# Design review: a minibinder for SecB

The target is preprotein translocase subunit SecB from Nitrosomonadales.

Target sequence: MAADKPSVAVSKRSPLKVALISTRLKKIAIDALIAPKEVGGGNLILNYTITLEPNETPGTMGMSLQISGDGEDKDDPGTIPFKIDAVISGLFSITRKPTKIEAKNLSTDMANYVLPILTDTIETTLTKCGYPNIQLLKSLPAEA

Starting binder: MEKLKEEFEKKMEEKRKEFKEKLKKMSDEEKKKLSEELYEDHEVVFEENGKIIILLKFLRLYYFNFFN

Folding the sequences together gives this model.
Amino acid sequence: MAADKPSVAVSKRSPLKVALISTRLKKIAIDALIAPKEVGGGNLILNYTITLEPNETPGTMGMSLQISGDGEDKDDPGTIPFKIDAVISGLFSITRKPTKIEAKNLSTDMANYVLPILTDTIETTLTKCGYPNIQLLKSLPAEA
Amino acid sequence: MEKLKEEFEKKMEEKRKEFKEKLKKMSDEEKKKLSEELYEDHEVVFEENGKIIILLKFLRLYYFNFFN
């Protein structure tokens, strides 16, 4: 009876957990090309690129998040008032080596640890360039 | 490995350009409907020396207006 209660499957499952150790802002590039009063408004298409980068230190996992794209005038898409290219890297502790499927599923969760830092930096820099009121995603959903 | 990453990045740049061209053909109402969604464009998983490298790319459309 005691052997049945612990549920061998439960006691043999090693939970996969990650925790952020450190971050590094690697690139914050914003080109302020056209004065905001001359544009007023438009569209911004952002690319979010998540890369999991294994490293040599056991028990750790690296990753990077890149956000890049151009603003476009709503009425003249060839007009680009500003450009964004920003990168943050993160180093995480990890309780065991993930499978390929587990690593894929973890990538969004890991990105969400660093996304607020990068997003806040981008929004702050845009505001200082004269482009206020651009509010970016603070988290990526688990399902894309 | 580096060759595969370069090929992946070139393909993603091509897809980004295609997405922008599609947006030029869309009405404002169609774009607004799109901006409510996060688009997972591509993912690649490969392994080298027992290590897993994952590349995921998402696109998101935002509207902005500088005049409050």
């Amino acid at each position: 009876m005691a052997a049945d209660k612990p549920s061998v499957a439960v006691s043999k499952r090693s939970p996969l957990k990650v925790a952020l150790i450190s971050t590094r802002l690697k690139k914050i590039a914003i080109d302020a090309l056209i004065a905001p009063k001359e544009v007023g408004g438009g569209n911004l298409i952002l690319n979010y690129t998540i890369t999991l980068e294994p490293n040599e230190t056991p028990g750790t996992m690296g990753m990077s998040l890149q956000i890049s794209g151009d603003g476009e005038d709503k009425d003249d898409p060839g007009t680009i008032p500003f450009k964004i290219d920003a990168v943050i890297s993160g180093l995480f502790s990890i309780t065991r080596k993930p499978t390929k499927i587990e690593a894929k599923n973890l990538s969004t969760d890991m990105a969400n640890y660093v996304l607020p830092i990068l997003t806040d930096t981008i929004e702050t820099t845009l505001t200082k360039c004269g482009y206020p009121n651009i509010q970016l995603l603070k988290s990526l959903p688990a399902e894309a | 490995m580096e060759k595969l990453k370069e090929e992946f990045e070139k393909k993603m740049e091509e897809k980004r350009k295609e997405f922008k061209e599609k947006l030029k053909k869309m009405s404002d109402e169609e774009k607004k409907k799109l901006s409510e969604e996060l688009y997972e464009d591509h993912e690649v998983v490969f392994e080298e020396n027992g290590k897993i490298i994952i590349l995921l790319k998402f696109l998101r459309l935002y509207y902005f207006n500088f005049f409050n």

All structures and outcomes here are model predictions, untested by experiment.

## R16N and I52Q

Carrying R16N and I52Q, the binder is predicted to bind about as well as the starting design, which remains the reference, the best design so far. In the binder's first helix, N16 hydrogen-bonds to target N47, which R16 only grazed. On its second strand, Q52 gives up the packing of I52 against target K100. The changes may offset each other, or both may matter little.

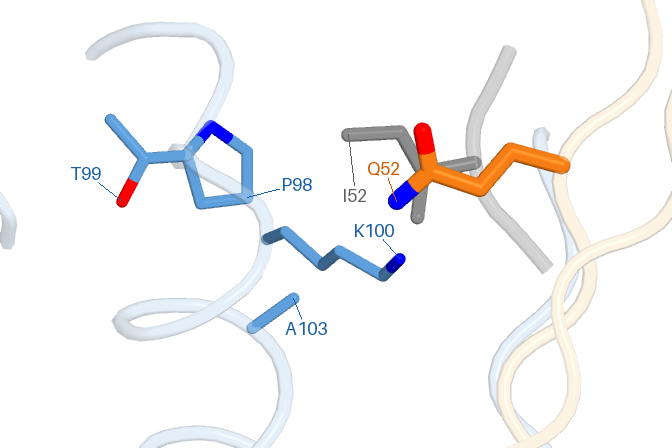
I52Q near target T99, K100 and A103, with the old side chain gray, the new one orange and target residues blue. Here and below, any dashes link polar atoms that lie close in one sampled model; the text goes by what most predictions agree on, which may be fewer bonds.

## V45N

Taken on its own, V45N appears binding-neutral in the model and is not kept. Binder V45, on the first strand, rests against target K100, while asparagine finds no lasting partner. That contact seems dispensable.

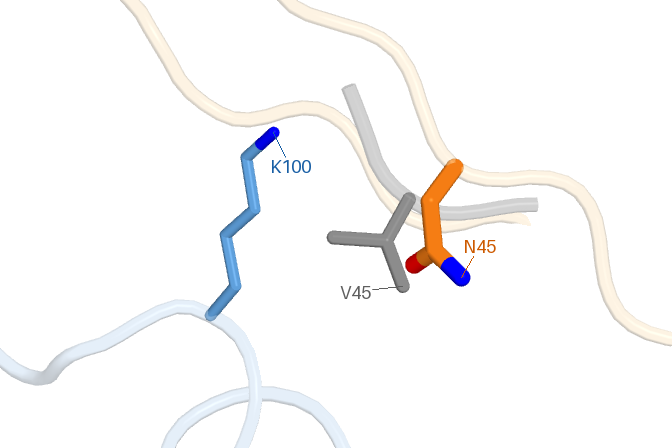
V45N beside target K100.

## K57N

For the K57N variant, predicted affinity rises sharply, making it the new reference. On the binder's second strand, K57 only brushed target Y48 and T49. N57 packs against target N47 and hydrogen-bonds to T49, suggesting that a short amide suits these polar neighbors better than a long, flexible lysine. The binder's first helix also engages further, with F8 on target T49 and R16 on target I45.

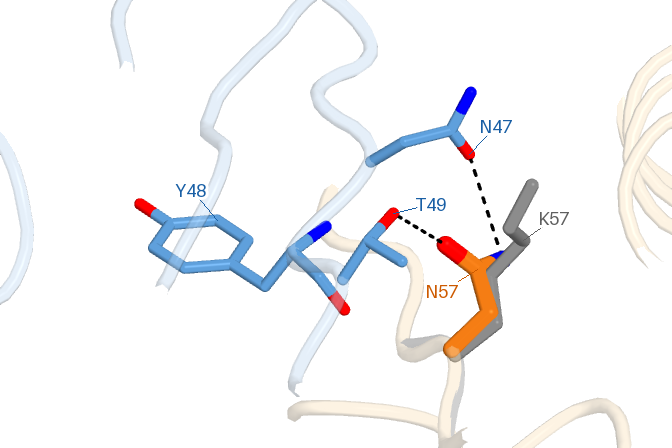
K57N with target N47, Y48 and T49.

## F19H

With F19H, binding drops steeply, per the model, and the reference stands. F19, in the binder's first helix, covers target I45. Histidine makes no steady contact, and binder K20 loses I45 too. The smaller, more polar ring is probably a poor cover for this hydrophobic side chain.

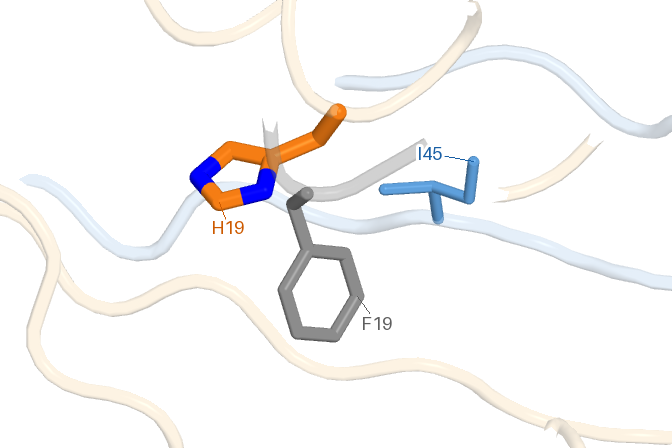
F19H beside target I45.

## R60H and L61H

R60H and L61H together worsen predicted affinity and are dropped. On the binder's second strand, H60 keeps the backbone pairing with target L46 and adds packing on Y48, while H61 adds a hydrogen bond to target N43. However, binder L56, L59 and Y62 lose packing on target K104, N47 and L46, respectively. These losses may outweigh the gains, though neither change can be singled out.

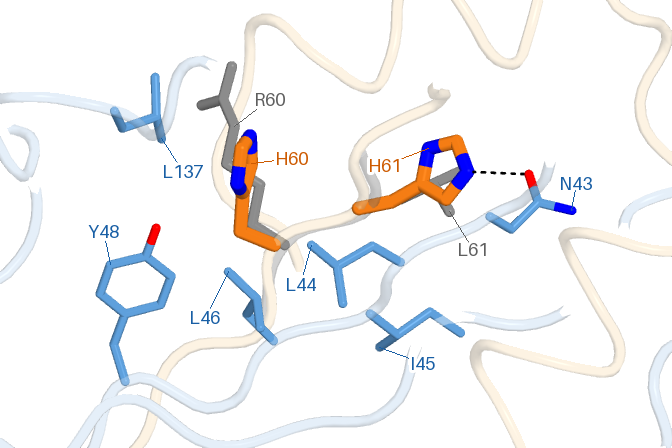
R60H and L61H with target N43, L46, Y48 and L137.

## F67H

Carrying F67H, the binder forms a predicted interaction that matches that of the reference, which stays in place. F67, in the binder's C-terminal tail, lies against target G40. Histidine holds that contact and also reaches target K37, with no evident benefit.

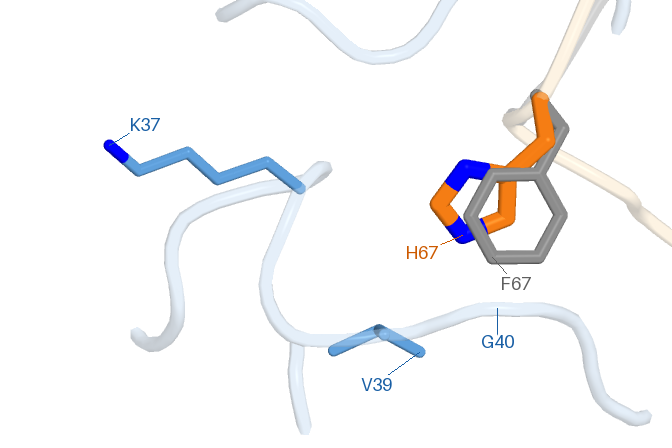
F67H near target K37 and G40.

## L59A

Taken alone, L59A appears to strongly disfavor binding in the model and is discarded. L59, on the binder's second strand, packs against target N47, which alanine hardly reaches. Binder R16 also stops packing on target I45, so leucine may both fill this space and help seat the helix.

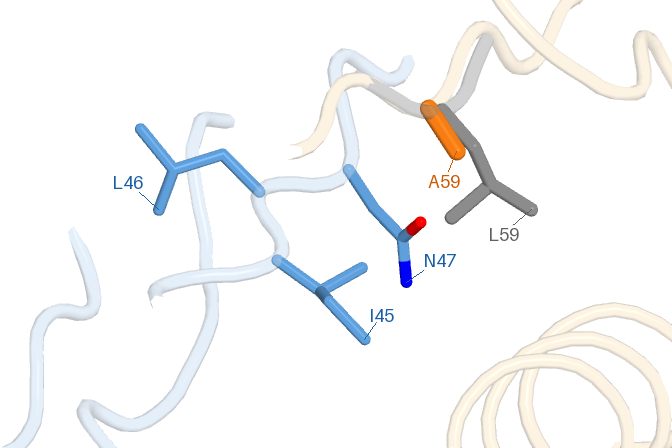
L59A with target I45, L46 and N47.

## Y62R

For the Y62R variant, predicted affinity falls, and the reference stays. Y62, on the binder's second strand, packs on target L44, L46 and L136 and hydrogen-bonds to Y48 and the L137 backbone. Arginine keeps the strand pairing but trades those side-chain contacts for a hydrogen bond to the target Q135 backbone. This leucine-lined site seems to prefer a ring with a polar tip to a charged chain.

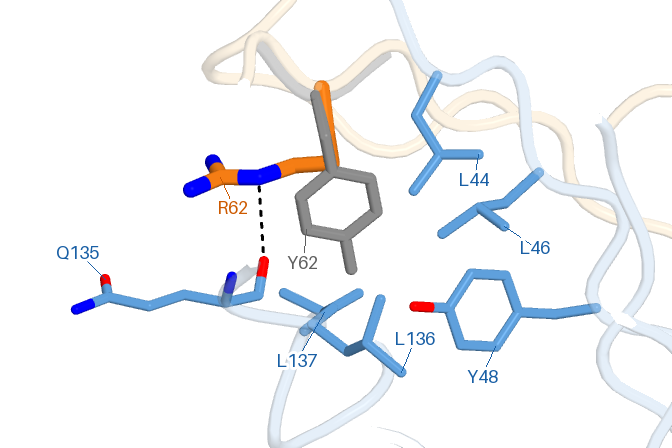
Y62R among target L44, L46, Y48, Q135, L136 and L137.

## F8Y and F64Q

With F8Y and F64Q, modelled binding drops steeply, and neither is kept. In the binder's first helix, Y8 loses the contact F8 made with target T49. At the end of its second strand, F64 nestles among target G41 to L44, F82 and I134. Q64 retains the backbone pairing and hydrogen-bonds to the target Q135 backbone, but loses that packing. Binder E40 and E43 also lose salt bridges to target K104. Vacating the hydrophobic site is a plausible cause, but the changes are not separated.

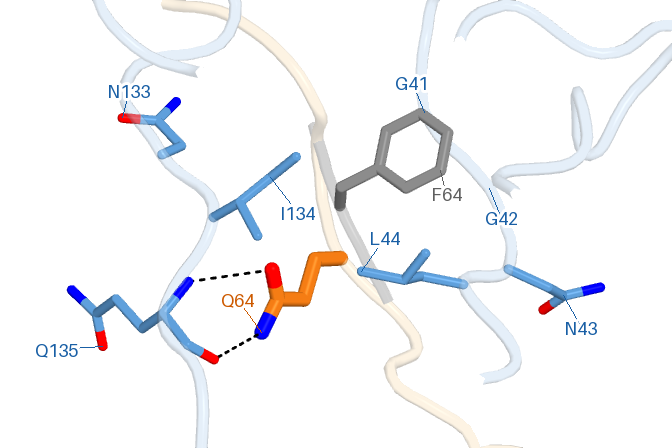
F64Q with target G41 to L44, I134 and Q135.

## L56Y

L56Y worsens predicted affinity and is set aside. On the binder's second strand, L56 packs against target I50 and K104. Tyrosine holds I50 but loses K104, and neighboring binder N57 stops packing on target N47. The larger ring may disturb the local fit.

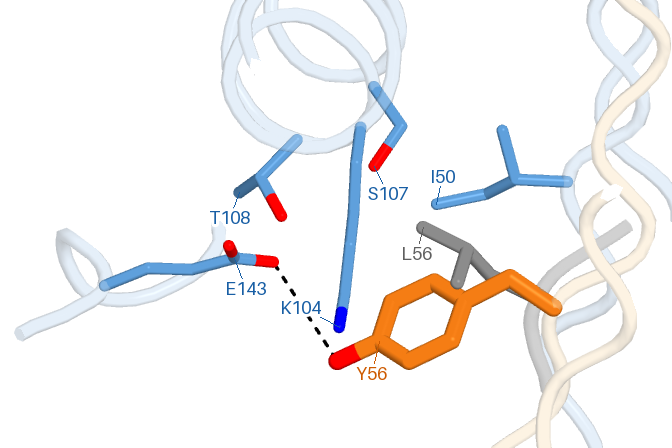
L56Y near target I50 and K104.

## M12F and L59W

Carrying M12F and L59W, the binder is predicted to bind far more weakly than the reference, which stands. F12 in the binder's first helix and W59 on its second strand both keep contact with target N47, and W59 also reaches I45. Yet binder R16 loses its hold on target I45, and N57 its packing on N47. The added bulk may crowd these neighbors, though either change could be responsible.

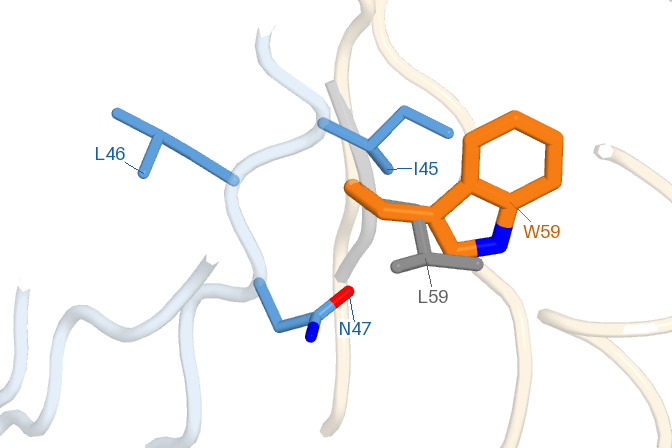
L59W with target I45, L46 and N47.

## F67T

By itself, F67T appears binding-neutral in the model and is not adopted. Threonine scarcely meets target G40, where phenylalanine packed. Together with F67H, this suggests that the binder's tail needs no ring here.

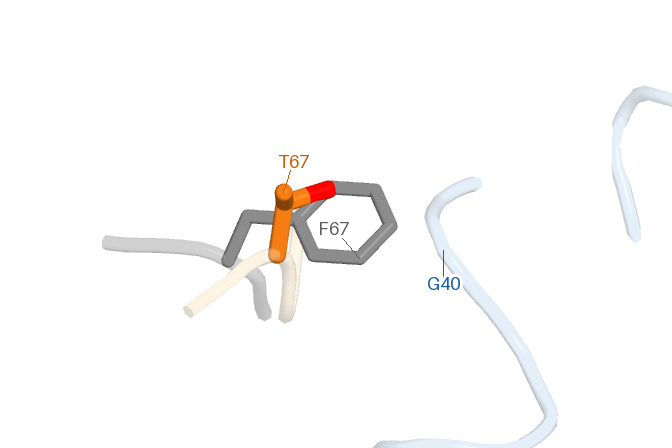
F67T beside target G40.

## L55M

For the L55M variant, predicted affinity stays level, leaving the reference unchanged. On the binder's second strand, methionine packs against target T51 as leucine does, so either hydrophobic chain seems adequate. Binder L56 and Y62 lose packing on target I50 and L44 without apparent cost.

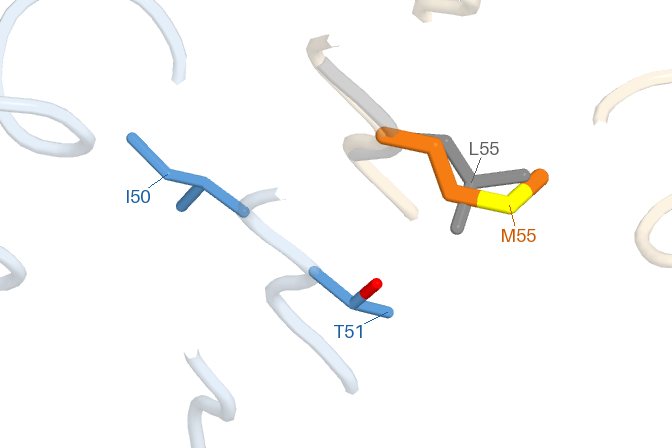
L55M near target I50 and T51.

## R60Q and L61F

With R60Q and L61F, binding drops, per the model, and both are left behind. Binder Q60 keeps the strand pairing and adds packing and a hydrogen bond with target Y48. Binder F61 stays on target N43, though Y63 loses it. The contacts do not clearly explain the decline, but as with the histidine pair, reaching Y48 is no guarantee of improvement.

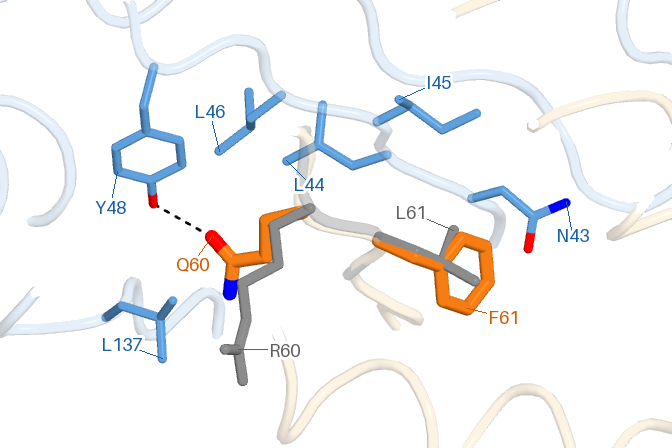
R60Q and L61F with target N43, L46, Y48 and L137.

## M1L

M1L maintains predicted affinity and is not retained. At the binder's N terminus, methionine touches target E53, whereas leucine makes no persistent contact. This peripheral packing seems to contribute little.

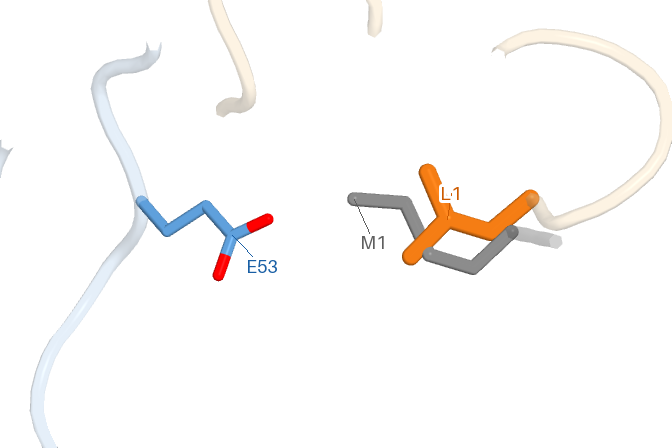
M1L near target E53.

## E43V and I54V

Carrying E43V and I54V, the binder forms a stronger predicted interaction and becomes the reference. On its first strand, V43 still packs against target K104 but gives up the salt bridge of E43. On its second, V54 keeps the contacts of I54 with target L52, A103 and K104. Valine favors strands and may steady the binder's sheet, but the contacts do not explain the gain, and neither change earns the credit alone.

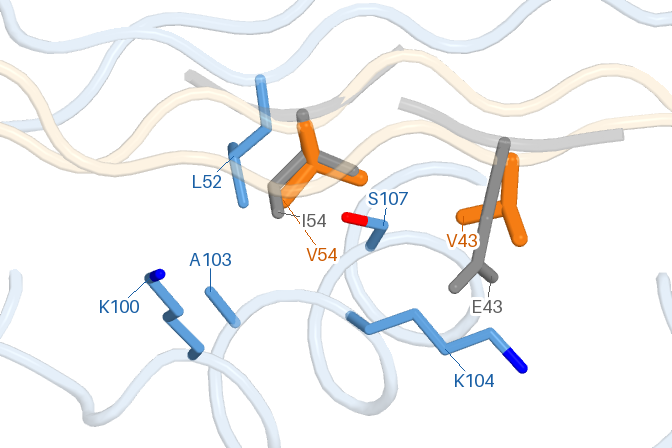
I54V and E43V with target L52, A103 and K104.

## M12K

Taken on its own, M12K appears to favor binding in the model and is carried forward. From the binder's first helix, lysine packs against target N47 as methionine did and adds a hydrogen bond to target T49. A similarly slender chain with a polar tip seems to suit this patch.

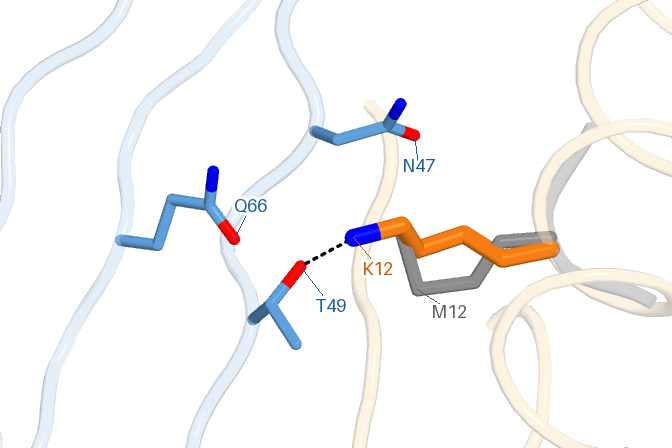
M12K with target N47 and T49.

## The resulting design

The best design combines K57N, E43V, I54V and M12K. It is predicted to bind far better than the start, with a confidently modelled interface.

Final binder: MEKLKEEFEKKKEEKRKEFKEKLKKMSDEEKKKLSEELYEDHVVVFEENGKIIVLLNFLRLYYFNFFN

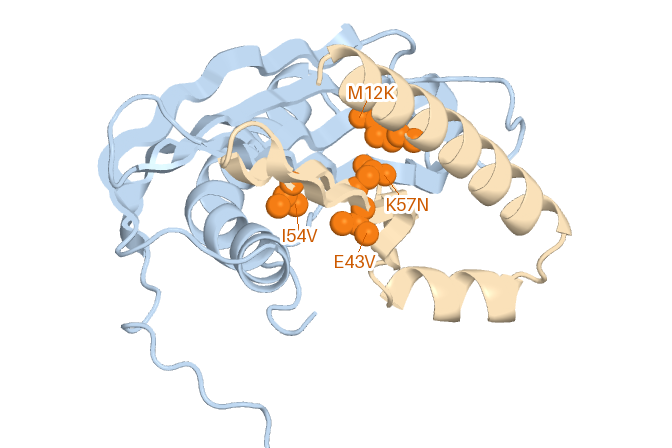
The final complex, with the target pale blue, the binder pale orange and side chains that differ from the start as orange spheres.

## What the target wants

The predictions favor a binder that pairs its backbone with the target strand from G40 to L52, using binder positions 54, 56, 58, 60, 62, 64 and 66. Along it, they favor tyrosine at 62 against the target's leucines and leucine over tyrosine at 56. Binder F64 and F66 pack on target F82 and I134, though F64 is changed only in a pair and F66 is never varied.

Target N47 and T49 appear to want hydrogen-bonding partners, namely asparagine at binder position 57 and lysine at 12. Leucine at 59 fares best beside them, and target I45 favors the hydrophobic cover of binder F19. Valines at binder positions 43 and 54 are favored together, while 1, 45, 55 and 67 tolerate the replacements tried.

The predictions argue against histidine at binder position 19, alanine at 59 and arginine at 62. They also disfavor replacing R60 and L61 together as tried here, and the pairs M12F with L59W and F8Y with F64Q.